# Tuning an antibody against CutA1

The surface this antibody covered was mostly helical: two stretches of helix and their adjoining loops, with charged side chains surrounding a patch of glycine, leucine and tyrosine. It belongs to CutA1, a divalent ion tolerance protein from a bilaterian animal. Every structure and change in binding described here was predicted, and none was measured.

Target sequence: MAGEFSVAFVTVPSMHSAKDIARGLVEGRLAACVNIIPNLRSIYIWQGEIQEDAELLLLIKTRTSRVPDMTEYVKEKHPFDLCEVIATPIESGNAPYLNWIGESVPALNPNKNMKNIENQSDSYNGQNAEIDN

Starting antibody Fv: VH: EVQLQESGPSLVKPSQTLSLTCSVTGDSITSDDWSWIRKFPGNKLEYMGYISSDGKTYYHPSLKSRISITRDTSKNQYYLQLNSVTTEDTATYYCARLDENYWGQGTSVTVSS VL: DIVLTQSPATLSVTPGDSVSLSCRASQSVYIFLHWYQQKSHESPRLLIKYADIRLSGIPSRFSGSGSGTDFTLSINSVETEDFGMYFCQQAFKNGRTFGGGTKLEIK

Predicted complex (target, then binder):
Amino acid sequence: MAGEFSVAFVTVPSMHSAKDIARGLVEGRLAACVNIIPNLRSIYIWQGEIQEDAELLLLIKTRTSRVPDMTEYVKEKHPFDLCEVIATPIESGNAPYLNWIGESVPALNPNKNMKNIENQSDSYNGQNAEIDN
Amino acid sequence: EVQLQESGPSLVKPSQTLSLTCSVTGDSITSDDWSWIRKFPGNKLEYMGYISSDGKTYYHPSLKSRISITRDTSKNQYYLQLNSVTTEDTATYYCARLDENYWGQGTSVTVSS
Amino acid sequence: DIVLTQSPATLSVTPGDSVSLSCRASQSVYIFLHWYQQKSHESPRLLIKYADIRLSGIPSRFSGSGSGTDFTLSINSVETEDFGMYFCQQAFKNGRTFGGGTKLEIK
Repeated sequence: MAGEFSVAFVTVPSMHSAKDIARGLVEGRLAACVNIIPNLRSIYIWQGEIQEDAELLLLIKTRTSRVPDMTEYVKEKHPFDLCEVIATPIESGNAPYLNWIGESVPALNPNKNMKNIENQSDSYNGQNAEIDN
Repeated sequence: EVQLQESGPSLVKPSQTLSLTCSVTGDSITSDDWSWIRKFPGNKLEYMGYISSDGKTYYHPSLKSRISITRDTSKNQYYLQLNSVTTEDTATYYCARLDENYWGQGTSVTVSS
Repeated sequence: DIVLTQSPATLSVTPGDSVSLSCRASQSVYIFLHWYQQKSHESPRLLIKYADIRLSGIPSRFSGSGSGTDFTLSINSVETEDFGMYFCQQAFKNGRTFGGGTKLEIK
């Protein structure tokens, strides 16, 4: 079952694109954190030929319900017309960190019926709370 | 502190190329993205485009057939070229760092015969 | 392209009044909306980024609110130094378009 929070993965061709997208996602509250992992090698077959590209990986921590909005932002800013954005729910994590993701990335149009996860009381609320991934 | 200063002609004839320079001090132009914005008579602002830290450019679609943004990293300068100008290109031109509140003072350019 | 419609075009007030300036986007820009001030003979000055984050050095009488398509810049107790042009800018799409501006002037 999908958890309330997700990890998403995006490949980008340059550090400029990585920083531009990562900063926009965090400042636009579409992600709590984006790790930029350099020196990625992408190997695949296309039209019968082995391809090898140098890329970077964005590791994105966000609220699962915001993955569609996060994906839309990445598609707008990504240098490729068809970019890859894949996500998987976080099965488990330590509660203070998961709560911090939730405070960093608000839900849109919250359902009045019930929240899926009760936030803990105050401490990891908001922004640069000394959490460094 | 980052400082930006525009320079170039204040008068350009129609059909010619407008060429402007932005001189940057206090930061390397290879460490951020640098933009050109213009303000028309009547107080309308237009975002023209930018050159990125790695030298790639974005141009506003309305200008992309006429605009060129380049840089010289050894001089820590970046440039605007706008081809085939008309009187509608009369404006104050600003250079600015993309995501920060650092702007040049602006340079007034009139396109007139 | 995203069109930003600012209203009113002109707002005439007396120092001490509180005012609200509106910016409406033709499609959602989420919170990727910035507010600039430009006084006569000066360069634009960023006041508010991402709808509601006031930049360092900006007086607390300025505040921003909104998300999606409807955004507001509020100025509590306008001071004489506040008169000038105010622009919103969307930063969701690469065009980074500006609104048409609101002129804040003394009554």

Numbering runs sequentially along each chain, without an antibody numbering scheme. Antibody residues are labelled heavy or light, and unlabelled residues are the target's. Each mutant was compared with the baseline, the best design up to that point.

## 1. Heavy Y50W and light Y50G

This pair of swaps scored far below the starting design. Light Y50 had hydrogen-bonded to E27 and rested against E27 and G28, while heavy Y50 had no lasting target contact. The mutant could not be placed reliably. Removing the light-chain ring was the likelier cause, though neither swap was tested alone.

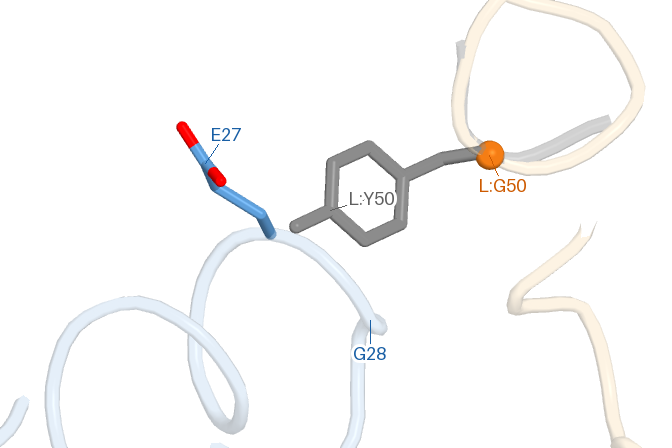
Light Y50G near E27 and G28, overlaid on the earlier pose, with the old side chain gray, the new orange and target residues blue. Each close-up shows one of several predicted models, with close polar atoms joined by dashes; the discussion ignores those that don't recur across predictions.

## 2. Light I31L and F32L

The mutant was expected to be a much weaker binder. Light I31 had touched G28 and R29, and light F32 had covered G24, G28, L30 and Y73. Glycines leave backbone exposed, which a flat ring may cover better than branched leucine can. No dependable pose emerged to check that idea.

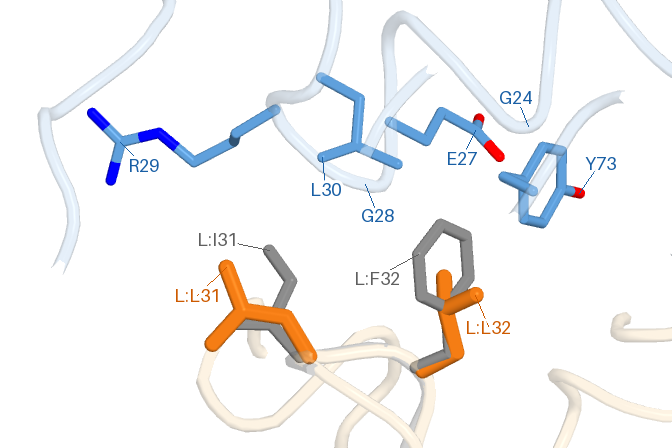
Light I31L and F32L on the earlier pose, near G24, G28, R29, L30 and Y73.

## 3. Light Y30D, I31N and N94Q

These swaps were computed to be strongly unfavorable, and the antibody sat differently. Light Y30 had hydrogen-bonded to D69; aspartate formed a salt bridge with R66 but brought a probably repulsive negative charge near D69. Light N31 exchanged packing for a hydrogen bond to the G28 backbone, and light Q94 lost the hydrogen bond to K77.

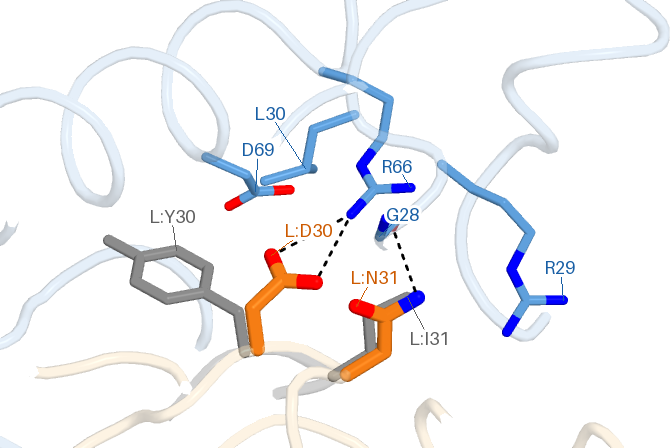
Light Y30D and I31N near G28, R29, R66 and D69, with the old binder overlaid on the new pose.

## 4. Heavy S53Y, light Y30K and K93R

This combination badly underperformed in silico. In the baseline, heavy S53 grazed H16, light Y30 lay against D69, and light K93 formed a salt bridge with E76. Positive side chains near those two acids might seem suitable, but the mutant had no trustworthy pose, leaving the drop unexplained.

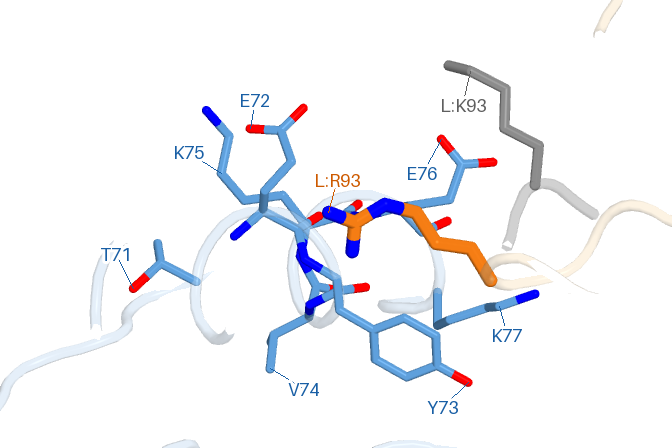
Light K93R on the earlier pose, near E72, Y73, E76 and K77.

## 5. Heavy S53I, light F32M and F92H

The trio was predicted to be highly deleterious. Light F92 had leaned on E72 and Y73, so it and light F32 both met the same target tyrosine, whereas heavy S53 hardly reached H16. The new contacts could not be established, but replacing both phenyl rings with a flexible chain and a polar ring plausibly weakened the packing.

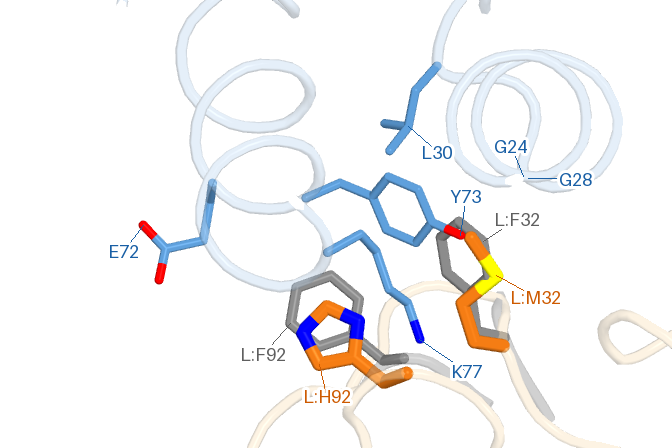
Light F32M and F92H on the earlier pose, near G24, G28, L30, E72, Y73 and K77.

## 6. Heavy E100D and light F92Q

The mutant scored far below the baseline, which was still the starting design, and found no convincing pose. Heavy E100 had made no consistent contact. Suspicion therefore fell on light F92Q, which put a polar amide where a ring had met E72 and Y73.

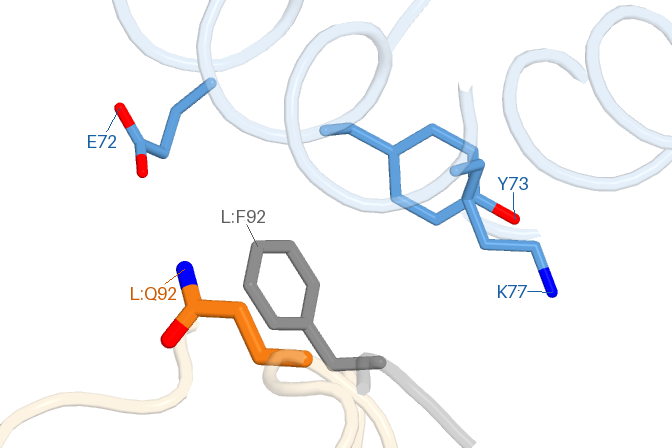
Light F92Q with E72, Y73 and K77.

## 7. Heavy S53G and light Y30H

This pair was predicted to be beneficial, and both swaps entered the baseline. Where serine had only brushed H16, heavy G53 hydrogen-bonded to it through its backbone, perhaps helped by glycine's flexibility. Light H30 stayed against D69 without tyrosine's hydrogen bond.

The pose shifted, adding hydrogen bonds from heavy D54 to S14 and from light N94 to the E76 backbone. Light F92 lost its backbone bond to K77, and light K93 its salt bridge with E76.

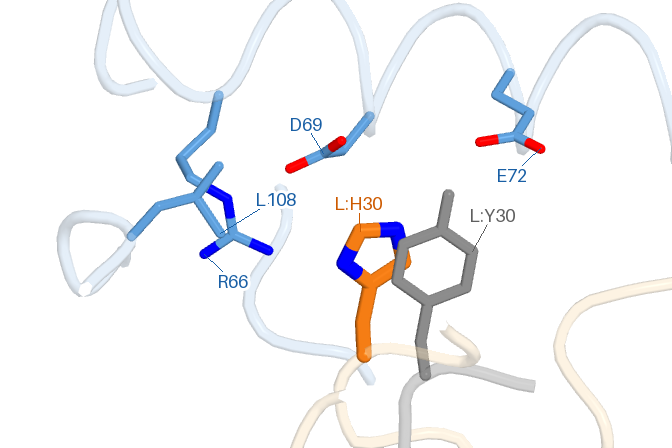
Light Y30H with R66, D69, E72 and L108.

## 8. Light D52Q, K93R and N94Y

Much weaker binding was expected from these swaps. Light N94 had hydrogen-bonded to E76 and K77, light K93 had rested on E76, and light D52 had skimmed Y124. Bulky tyrosine may have disrupted asparagine's polar network, although the mutant's placement was too uncertain to tell.

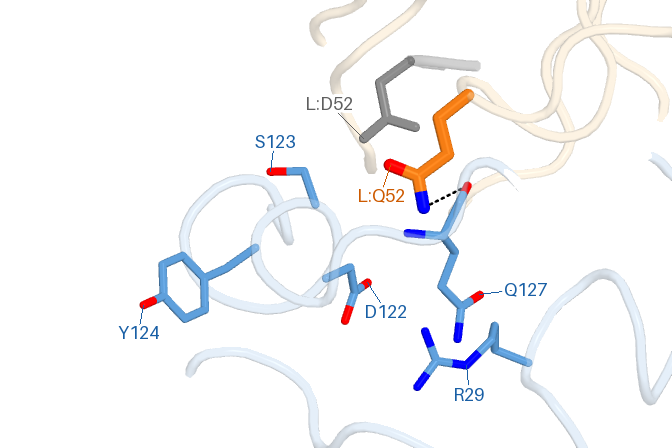
Light D52Q with R29, D122, S123, Y124 and Q127.

## 9. Heavy S52D, light I31L and F32Y

The mutant outperformed the baseline in silico and replaced it. Light Y32 preserved the ring's contacts with G24, G28, L30 and Y73 and added a hydrogen bond to the G24 backbone. Heavy D52 pressed against H16, which serine had scarcely reached. Light L31 kept R29 but traded G28 and Y124 for L108.

Elsewhere, light K49 gained a salt bridge with E27, and light Y50 a backbone hydrogen bond to R29. Since light I31L was tolerated here, light F32L looked the likelier problem in mutant 2.

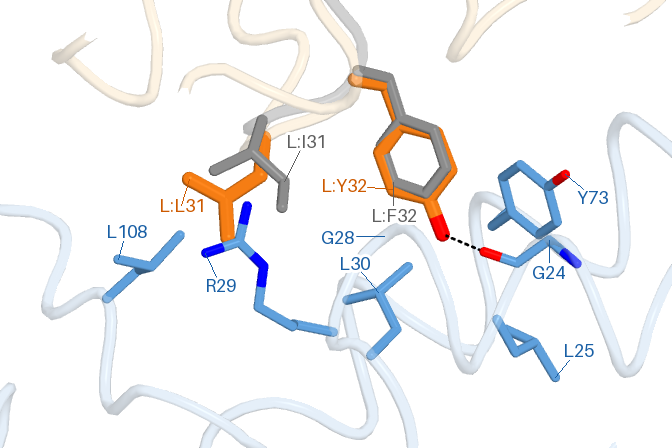
Light I31L and F32Y with G24, G28, R29, L30, Y73 and L108.

## 10. Heavy S31G and G53A, light Y32W and K49R

This set was computed to be very unfavorable. Light W32 still covered G24, G28 and Y73 but lost L30 and the G24 hydrogen bond, suggesting that the larger ring fitted less well. Heavy A53 touched H16 without glycine's backbone bond, and heavy G31 lost a faint H16 contact. Light R49 preserved the E27 salt bridge.

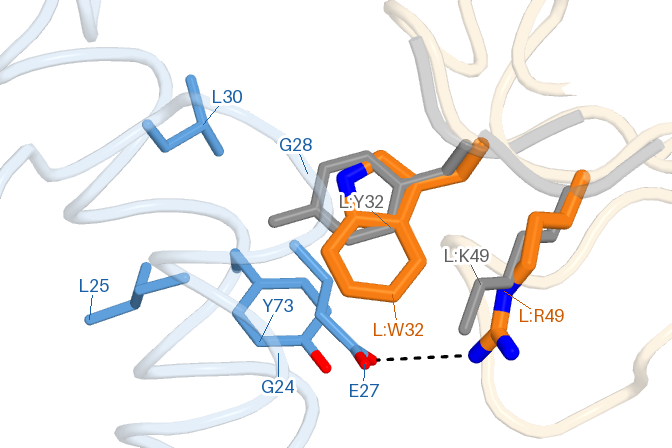
Light Y32W and K49R with G24, E27, G28, L30 and Y73.

## 11. Heavy S31D and D33H, light H30Y and N94K

The mutant was expected to be a stronger binder, and all four swaps were carried forward. Heavy D31 replaced a glancing H16 contact with a salt bridge to K19. Heavy D33 had hydrogen-bonded to H16 but sat near the like-charged D20; histidine lay against D20 instead, probably easing repulsion. Light Y30 stayed on D69. Light K94 retained a backbone bond to E76 and rested on K77, giving up asparagine's other hydrogen bonds.

As the pose shifted, light A91 and F92 regained backbone bonds to K77, while heavy D99 came near D20. Heavy G53's bond to H16 disappeared, as did salt bridges from light K49 to E27 and light K93 to E72.

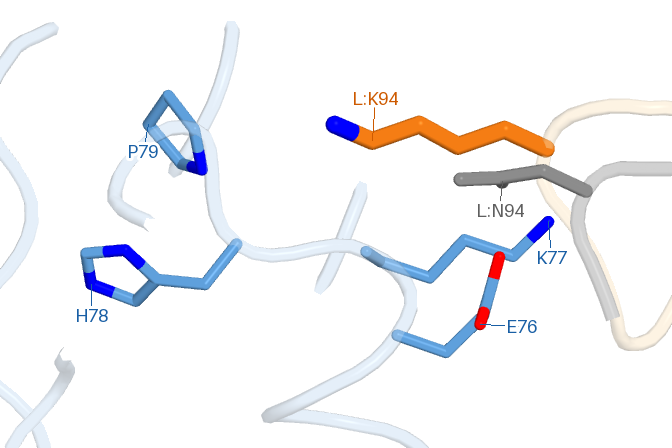
Light N94K with E76, K77, H78 and P79.

## 12. Heavy D31S and H33N, light Y32F

These swaps were predicted to be roughly neutral and were not kept. Heavy S31 lost the K19 salt bridge, and light F32 lost the G24 hydrogen bond while keeping its packing. Heavy N33 replaced packing on D20 with hydrogen bonds to H16 and D20. Either the gains offset the losses, or these bonds mattered little.

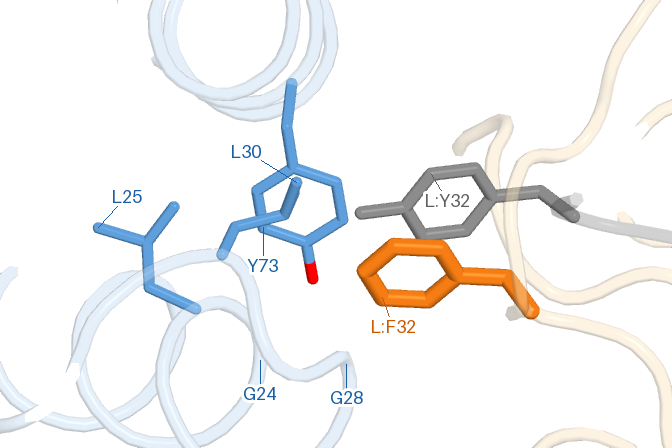
Light Y32F with G24, L25, G28, L30 and Y73.

## 13. Heavy K56R and E100L, light I53V

The mutant scored about level with the baseline, which stayed in place. Heavy R56 made fuller contact with P79, and light V53, like isoleucine, only grazed R29. Heavy L100 lost glutamate's salt bridge with R23, while light K49 recovered its bridge with E27, possibly compensating.

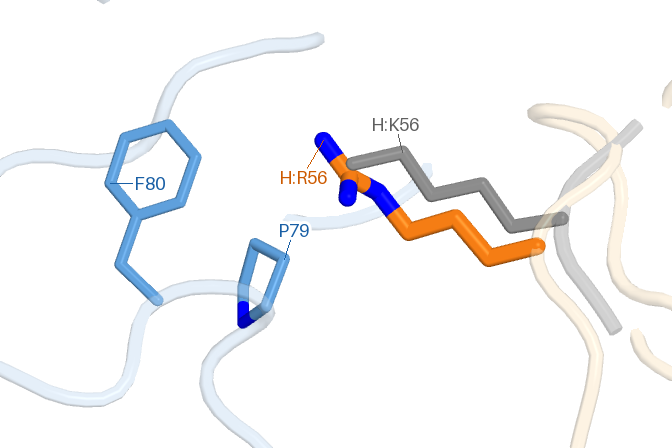
Heavy K56R with P79 and F80.

## 14. Heavy D31N, light Y30R, Y32W and F92Y

This combination was predicted to be severely deleterious, with no reliable pose. It removed the charge paired with K19, replaced the ring against D69, and enlarged both rings touching Y73. Crowding there was plausible, especially as light W32 also appeared in mutant 10, but no single swap could be blamed.

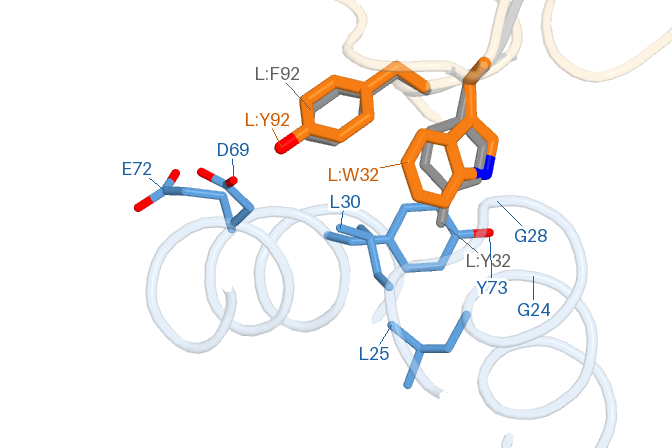
Light Y32W and F92Y on the earlier pose, near G24, G28, L30, E72 and Y73.

## What CutA1 wants from a binder

The best design was mutant 11, which scored far above the start and had a confidently predicted interface. Its net swaps were heavy S31D, D33H, S52D and S53G, and light I31L, F32Y and N94K.

Final sequence: VH: EVQLQESGPSLVKPSQTLSLTCSVTGDSITDDHWSWIRKFPGNKLEYMGYIDGDGKTYYHPSLKSRISITRDTSKNQYYLQLNSVTTEDTATYYCARLDENYWGQGTSVTVSS VL: DIVLTQSPATLSVTPGDSVSLSCRASQSVYLYLHWYQQKSHESPRLLIKYADIRLSGIPSRFSGSGSGTDFTLSINSVETEDFGMYFCQQAFKKGRTFGGGTKLEIK

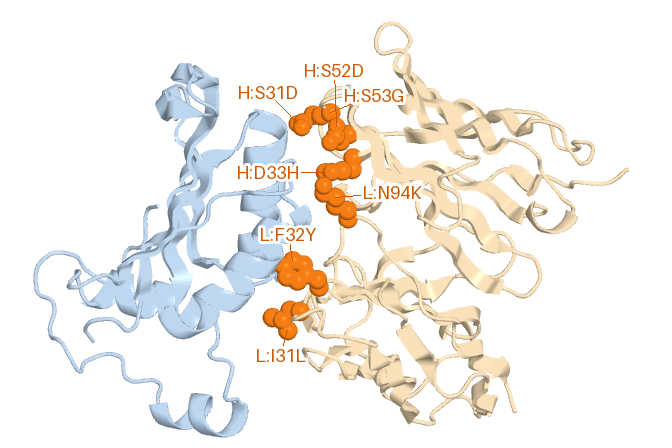
The final complex, with the target pale blue, the antibody pale orange and side chains that differ from the start as orange spheres.

The predictions favored an aromatic core on the light chain: tyrosine or phenylalanine at light 32 over G24, G28, L30 and Y73, phenylalanine at light 92 against E72 and Y73, and tyrosine at light 50 beside E27. Tyrosine or histidine suited light 30 against D69, while the backbone of light 91 to 94 held E76 and K77.

On the heavy chain, they favored polar partners: aspartates at heavy 52 and 54 around H16, and histidine or asparagine at heavy 33 beside D20. The salt bridges from heavy D31 to K19 and heavy E100 to R23 appeared replaceable when other contacts formed.

They disfavored mutants carrying leucine, methionine or tryptophan at light 32, a charge at light 30, arginine at light 93, or any tested replacement of light F92 or light Y50. Because swaps always came in groups, each of these preferences remains an inference.